The binder covered a mostly helical surface on a putative pentatricopeptide protein from fabids, where nonpolar side chains lay among charged ones. The target sequence, possibly one domain of that protein, was: MHHARRVVDLMVRLGVGRDLTVHNLFLMTHCFAGDMAAAAEILREMEDVGLVGDARTFDALVMGACKVGKVEVAMVLVRRMVDDGVPVLYSTHMFLIGALLENECFEEAVKYVKCFGGKDKALDADIYGCLGRKLAKMKRVEEAMMILEEMKQRGLSMGYKLKRFYENNGV

The starting design was a 74-residue minibinder: RVREVYNKYADLSIRAEELYERTGDEEVKDLLRRVKRSALMMLVDLQKTDDAEGVFRKYERELRALEREYRRLA

Backbone model:
């Protein structure tokens, strides 16, 4: 939206809080392009002006690591988020689960999901659902059904589309 | 390997944070900030290049310097 760009420009002119938002935007842009050298320069600029990264900062870095195939680095970044009390965003889980399915085996993706599970049924439903939806979109039906069956056994809520997928592919 | 080096950074961060809580020493707070920055920059540098060994050598050297500073302040 044209107005969103103008709002961002104004926020930059107004000060520090908007500087973090702008730096996160540029960081996301460079990470999406896989330009991690430019991303490193953004982080250096943030340090120079005293900006502390937030959940959006780490979300961009995890996406960047996944984009360049550095899944182990992405997992350590998420470990850092947890250690620092930075909330791990749903998009961050999506990036990492996708990368694990593309670069590692199904079991590594399941281990990741279980690492974040067991604390909250709503959170578990979101994360397991993300794994199930990605497998379904990749046409990995048997693996998707294994996850959905575990969700059902544990009483985790499925969304409408995922529930239909489960019903259509059930024995 | 990245997990092993990061674990050492994380351990140093915990110890520096405990020391700052006990002493209120601003030099320790500055050390903690530098430890966290160094670990983050290692993770970013690993994304920039396939020469992981060069990155590990650089940051393990930096980590040893930070560990020496912690011991001096502790």
């Amino acid at each position: 939206m044209h107005h969103a760009r103008r709002v961002v420009d104004l926020m930059v002119r107004l000060g520090v809080g908007r500087d973090l938002t702008v730096h996160n935007l540029f960081l996301m842009t460079h990470c999406f392009a896989g330009d991690m050298a430019a991303a490193a320069e953004i982080l250096r600029e943030m340090e120079d002006v005293g900006l502390v990264g937030d959940a959006r900062t780490f979300d961009a870095l995890v996406m960047g690591a996944c984009k360049v195939g550095k899944v182990e680095v992405a997992m350590v970044l998420v470990r850092r988020m947890v250690d620092d009390g930075v909330p791990v965003l749903y998009s961050t889980h999506m990036f990492l689960i996708g990368a694990l399915l593309e670069n590692e085996c199904f079991e590594e993706a399941v281990k990741y999901v279980k690492c974040f599970g067991g604390k909250d049924k709503a959170l578990d439903a979101d994360i397991y659902g993300c794994l199930g939806r990605k497998l379904a979109k990749m046409k990995r039906v048997e693996e998707a059904m294994m996850i959905l069956e575990e969700m059902k056994q544990r009483g985790l809520s499925m969304g409408y589309k995922l529930k239909r997928f489960y019903e259509n592919n059930g024995v | 390997r990245v997990r092993e080096v990061y674990n050492k950074y994380a351990d140093l961060s915990i110890r520096a944070e405990e020391l700052y809580e006990r002493t209120g020493d601003e030099e320790v707070k500055d050390l903690l900030r530098r430890v966290k920055r160094s670990a983050l920059m290692m993770l970013v540098d690993l994304q920039k290049t396939d020469d992981a060994e060069g990155v590990f050598r650089k940051y393990e050297r930096e980590l040893r310097a930070l560990e020496r500073e912690y011991r001096r302040l502790a």

Its second helix lay across the target's M36, A40, V73 and L77, while its first reached V76 and R79. Each candidate was made from the best design so far, the parent, and compared with it. All structures and outcomes here came from prediction, with nothing measured in a lab.

## Candidate 1

M41Q+L46K+Q47F sent computed binding sharply down, leaving no reliable binding pose. In the parent's second helix, M41 had grazed the target, L46 had rested against target V73, and Q47 had nestled among target M36, A65 and V73. Adding charge or a bulky ring beside these nonpolar residues may have been costly, but no mutation was isolated.

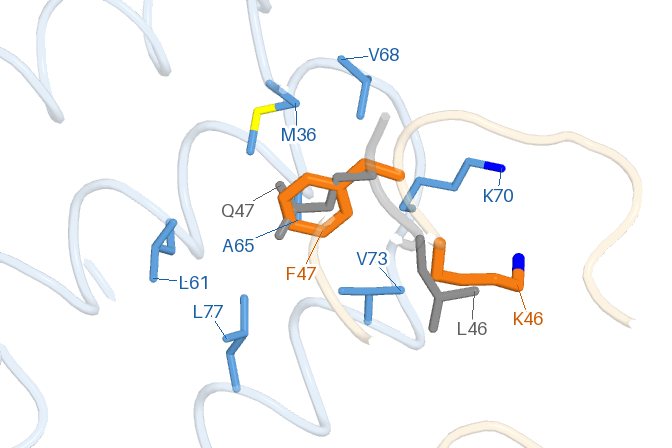
Q47F and L46K near target M36, A65, K70 and V73, with old side chains in gray, new ones in orange and target residues in blue. These views use one predicted model apiece and draw its polar contacts as dashes; some don't hold up in repeat predictions, and the text doesn't count them.

## Candidate 2

With V2L, computed binding held about level. On the first helix, valine had touched target E72 and V76, and the longer leucine also reached V73. The extra contact brought no clear gain, so the parent stayed.

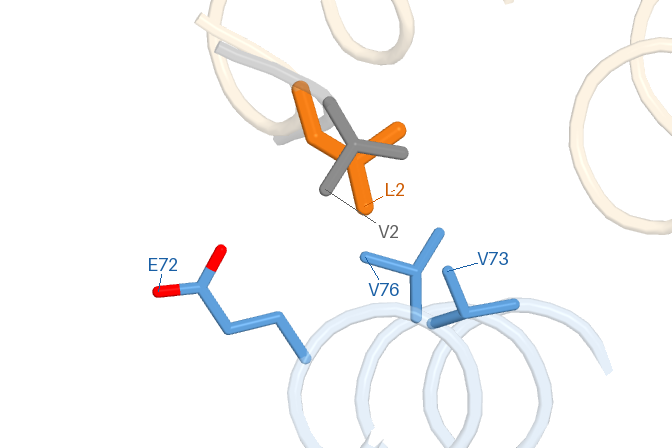
V2L beside target E72, V73 and V76.

## Candidate 3

A10D+V44P+Q47H was expected to hurt badly, and no pose was trustworthy. A10 had skimmed target R79, V44 had met target A40 and L43, and Q47 had hydrogen-bonded to the backbone of target A65. Proline disrupts helices, making V44P a plausible but unproven culprit.

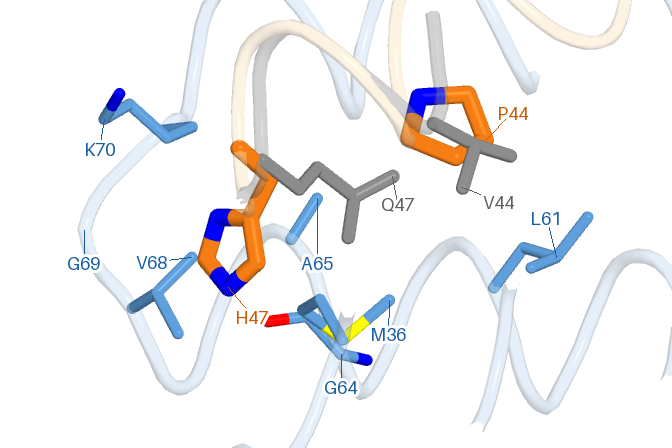
Q47H and V44P, laid onto the parent's pose, near target M36, L61, A65 and V68.

## Candidate 4

L40Y alone drove computed binding far down, with no dependable pose. The second-helix leucine had made only light contact with target F58, L61, L77 and R80. Tyrosine's larger ring and polar hydroxyl may not have fitted that mostly nonpolar space.

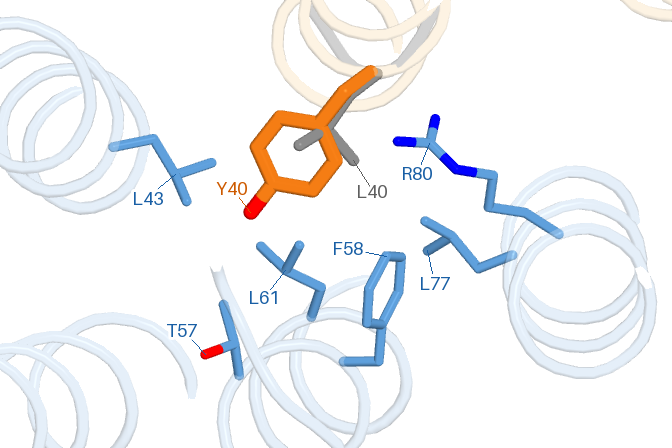
L40Y among target F58, L61, L77 and R80.

## Candidate 5

Q47E was expected to hurt greatly, leaving the binder's placement uncertain. Glutamate is nearly glutamine's shape, but cannot donate a hydrogen bond to the backbone of target A65. It also carries a negative charge, probably unwelcome between target M36 and V73.

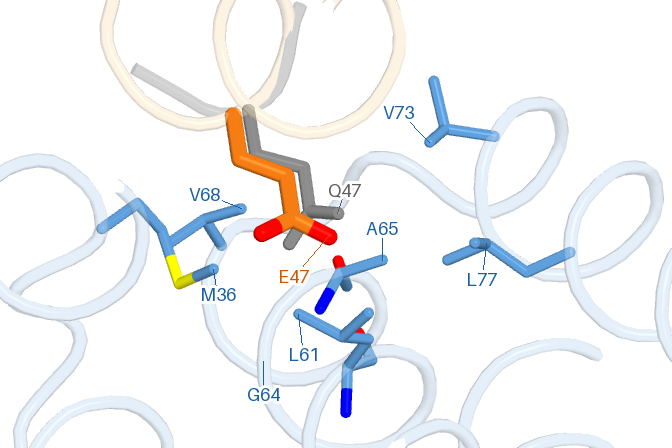
Q47E, laid onto the parent's pose, near target M36, A65 and V73.

## Candidate 6

Computed binding went up with K48M. At the end of the second helix, methionine touched target M36 and A37, just as lysine had. The gain likely came from offering these nonpolar partners a similarly long, flexible side chain without the charge. This candidate became the parent.

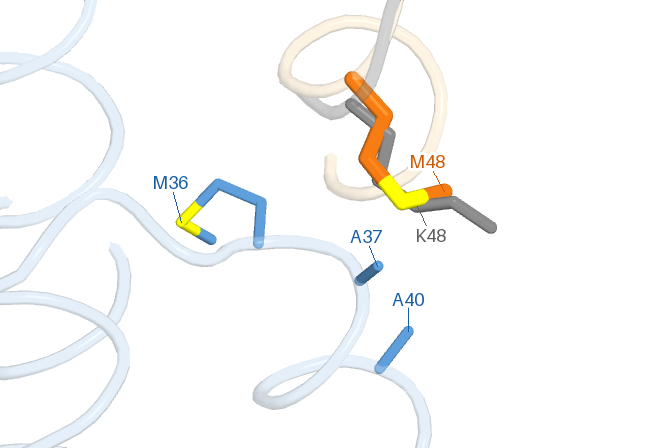
K48M beside target M36, A37 and A40.

## Candidate 7

Y6I+A10H+L40I brought computed binding down steeply, and no convincing pose emerged. Y6 had lain against target V76, R79 and R80 and hydrogen-bonded to D83, a bond isoleucine's side chain cannot make. Positions 10 and 40 changed too, so the cause stayed unresolved.

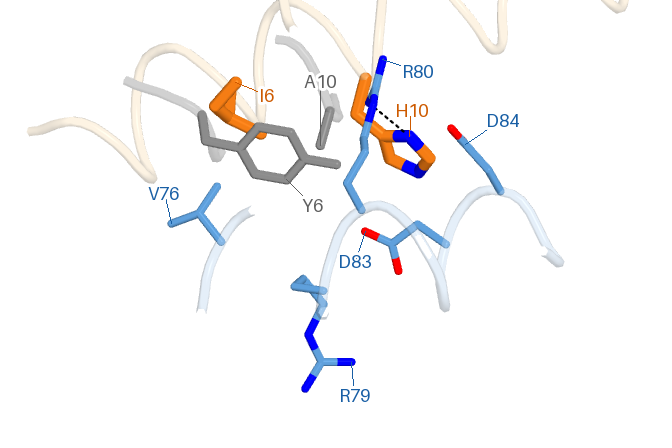
Y6I and A10H near target V76, R79, R80 and D83.

## Candidate 8

V35A+M41F+V44L left computed binding essentially unchanged. Position 35 had no lasting target contact either way. F41 now met target L43 and R44, while L44 kept target A40 and added L43. Binder Q47 gained contact with target K70, but the binder's loop residues T49 and D50 lost their bonds to it. Gains and losses may have cancelled, and the parent stayed.

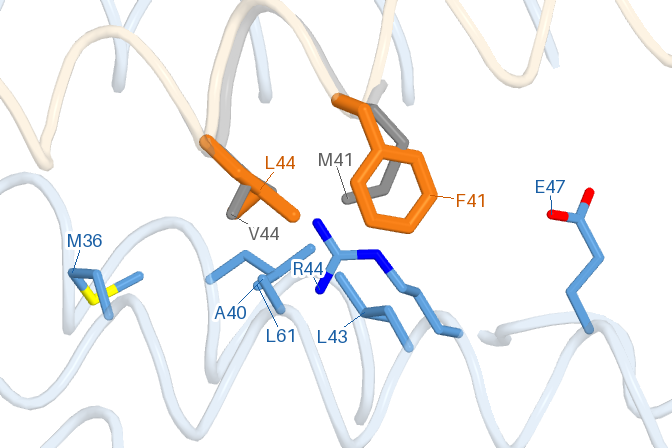
V44L and M41F near target A40, L43 and R44.

## Candidate 9

R37N+A39D+L43W was expected to hurt severely and gave no credible pose. Binder R37 had touched target E47, and A39 had brushed target R80. Binder L43 had sat against target V73, V76 and L77, where tryptophan may have been too large, though it was not tested alone.

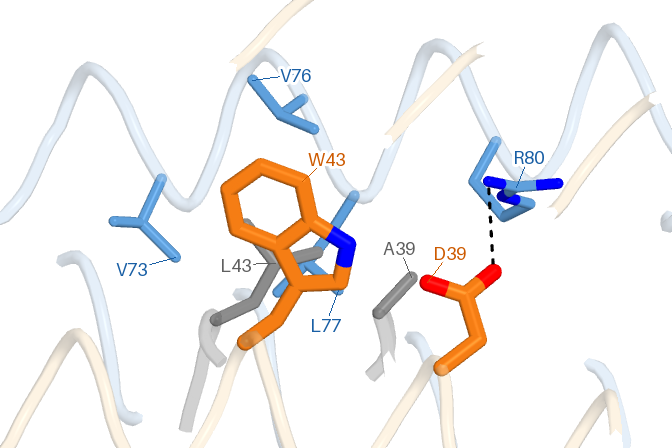
L43W and A39D near target V73, V76, L77 and R80.

## Candidate 10

Computed binding went down with L43I+M48L+D50E. L48 added contact with target A40, but I43 lost target V73, and E50 failed to keep aspartate's salt bridge to target K70. Binder L46 also lost V73, and Q47 lost its hydrogen bond to target A65. Together, these conservative swaps seemed to loosen that end of the interface.

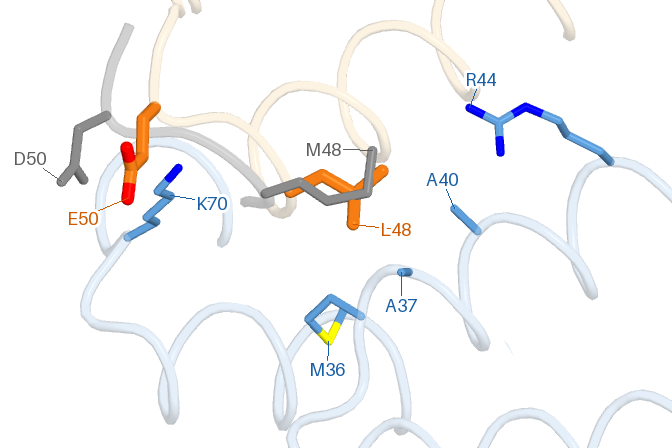
M48L and D50E near target M36, A37, A40 and K70.

## Candidate 11

For M41Y+L43M+V44R, computed binding plunged and the pose became unreliable. The mutations enlarged a peripheral side chain, replaced the leucine facing target V73, V76 and L77, and put arginine where valine had met target A40. That charge may have suited the spot poorly, but its share was unknown.

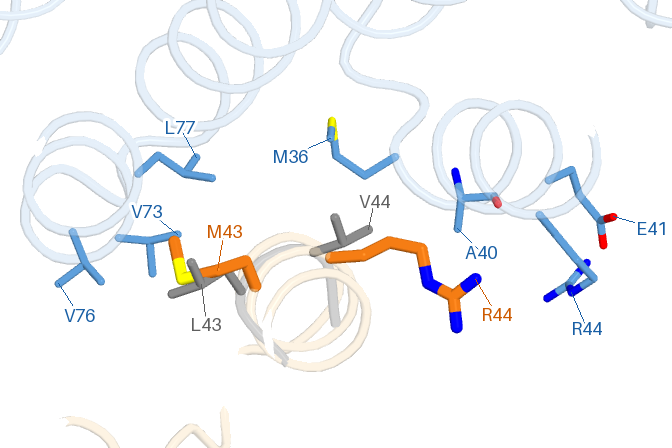
L43M and V44R, laid onto the parent's pose, near target A40, R44, V73, V76 and L77.

## Candidate 12

L40A was expected to hurt heavily, with no secure pose remaining. Leucine's light contacts with target F58, L61, L77 and R80 hardly explained so large an effect. Since both tyrosine and alanine fared badly on their own, the site probably needed a nonpolar side chain of about leucine's size and shape.

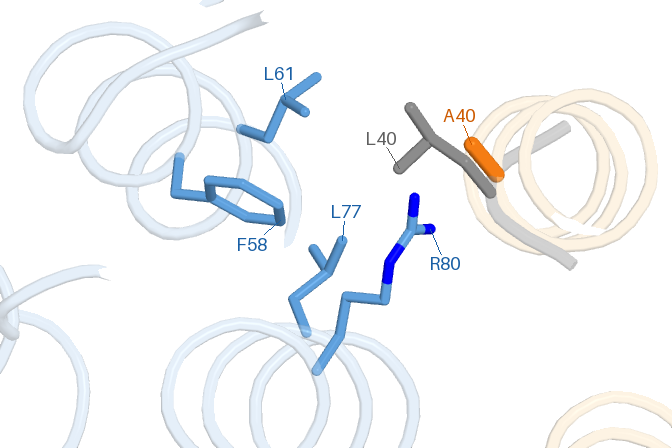
L40A facing target F58, L61, L77 and R80.

## Candidate 13

V2L+A39N+Q47M was expected to help, and became the new parent, still carrying K48M. L2 again added target V73, and N39 brushed target R80 as alanine had. M47 kept glutamine's contacts with target M36, A65 and V73 without the hydrogen bond, so that bond was evidently dispensable.

A flexible, uncharged methionine plausibly suited this nonpolar site, and V2L alone had earlier made little difference. Still, neither Q47M nor A39N was isolated, so the gain belonged to the set.

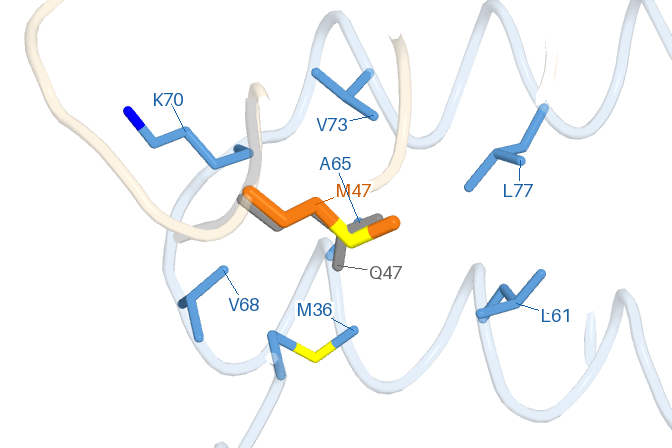
Q47M among target M36, A65, V68 and V73.

## Candidate 14

Y6R+A10F+R37A took computed binding down. R6 kept target V76 but lost tyrosine's contact with R80 and its bond to D83, and placed a positive charge near target R79. Binder N7 lost its hydrogen bond to R79, and A37 gave up the salt bridge to target E47. New contacts from F10 to target D83, L40 to target L61 and M41 to target R44 apparently did not compensate.

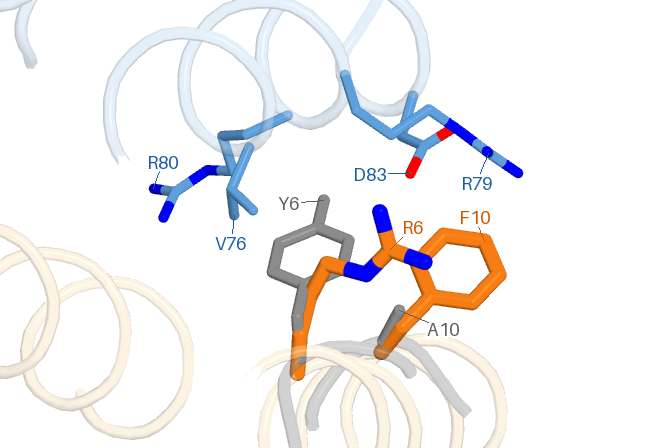
Y6R and A10F near target V76, R79, R80 and D83.

## Candidate 15

E17K made no real difference to computed binding. Neither side chain at this first-helix position held a contact with the target, which probably explained why reversing the charge mattered so little. The parent stayed.

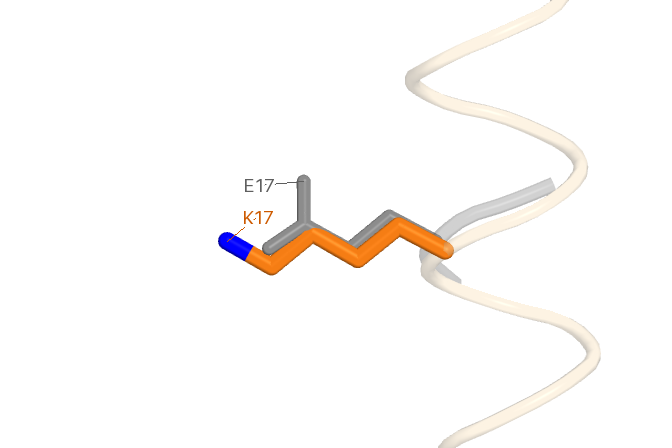
E17K, with no target residue close enough to draw.

## Candidate 16

Computed binding went far down with K36D+N39Y+L43V. K36 had formed a salt bridge with target D84 and a backbone hydrogen bond with target R80; D36 paired with R80's charge instead. Y39 leaned on R80, while the shorter V43 lost target V76. Elsewhere, binder L40 and M41 gained contacts, but binder R3 came near the like-charged target R79. The losses and repulsion may have outweighed the additions.

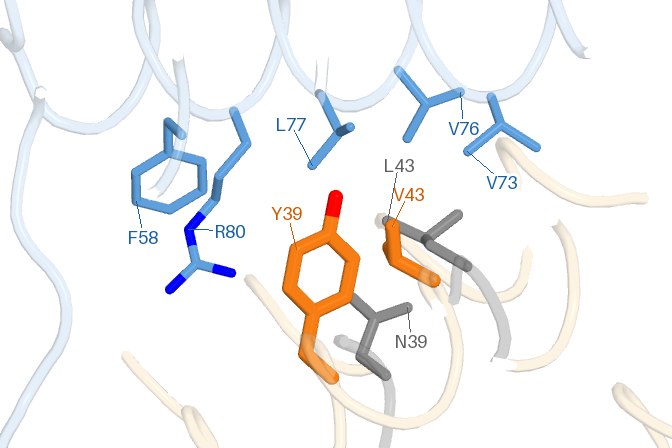
L43V and N39Y near target V73, V76, L77 and R80.

## Candidate 17

R34A was expected neither to help nor to hurt. This second-helix position had no persistent target contact before or after, so the arginine seemed to add little to the interface. The mutation was not kept.

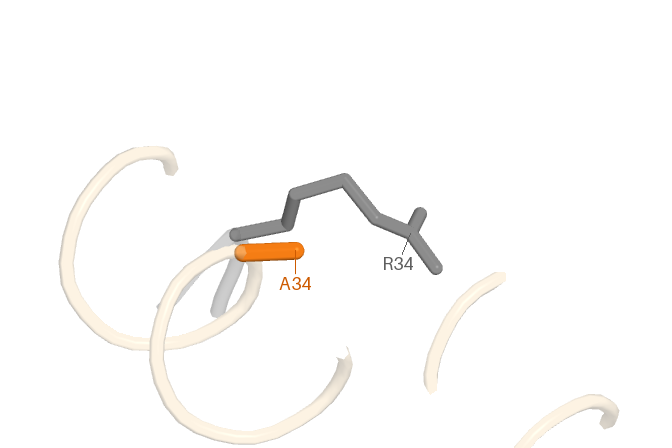
R34A, with no target residue near enough to show.

## Candidate 18

After K36R, computed binding stayed about where it was. Arginine preserved the positive charge and the backbone hydrogen bond with target R80, but lost the salt bridge to target D84. That bridge therefore looked nonessential, and the parent stayed.

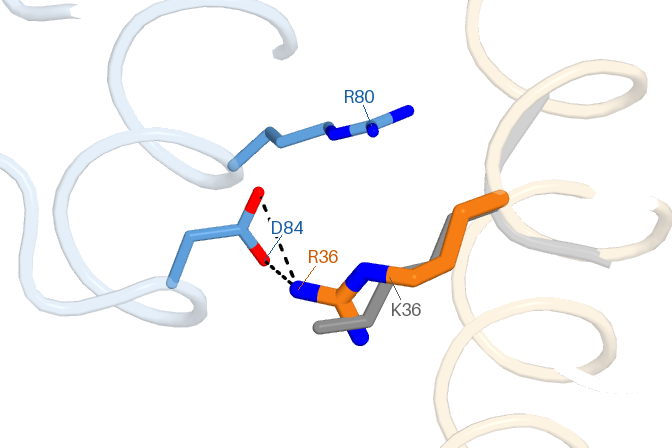
K36R beside target R80 and D84.

## The final design

Candidate 13 was the best overall, carrying V2L+A39N+Q47M+K48M. Its computed binding was far above the starting design's, and its interface was predicted with confidence. Its sequence was: RLREVYNKYADLSIRAEELYERTGDEEVKDLLRRVKRSNLMMLVDLMMTDDAEGVFRKYERELRALEREYRRLA

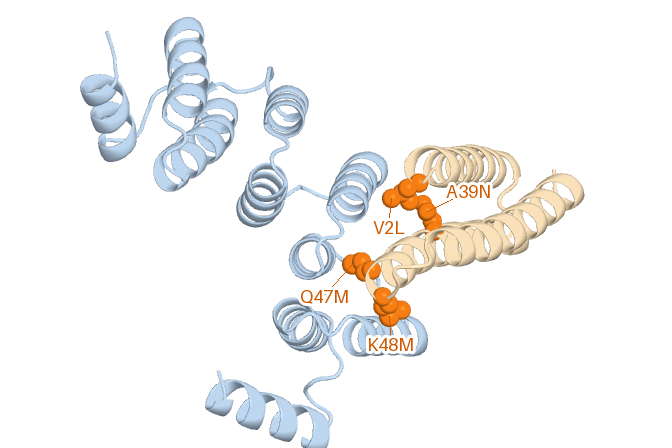
The whole final complex, with the target pale blue, the binder pale orange and side chains that differ from the start as orange spheres.

## What this target wants

The predictions favored a nonpolar face on the binder's second helix. Leucine suited position 40, near target F58 and L61, where both a larger and a smaller replacement were expected to hurt badly. Leucine also appeared best at 43, against target V73, V76 and L77, although every alternative came with other mutations. Methionine was favored at 48, beside target M36 and A37, and featured in the improved combination at 47, against target M36, A65 and V73.

Around that core, the best design kept binder Y6 and N7 bonded to target D83 and R79, R33 and R37 paired with target E47, and T49 and D50 holding target K70. None of these was tested alone. Position 36 accepted lysine or arginine, and positions 17 and 34 tolerated the changes tried.

The predictions argued against resizing binder position 40 or putting a negative charge at 47, and more tentatively against proline or arginine at 44 and a positive charge near target R79. Extra contacts alone did not reliably raise computed binding; the clearest single gain came from removing a charge that faced nonpolar target residues.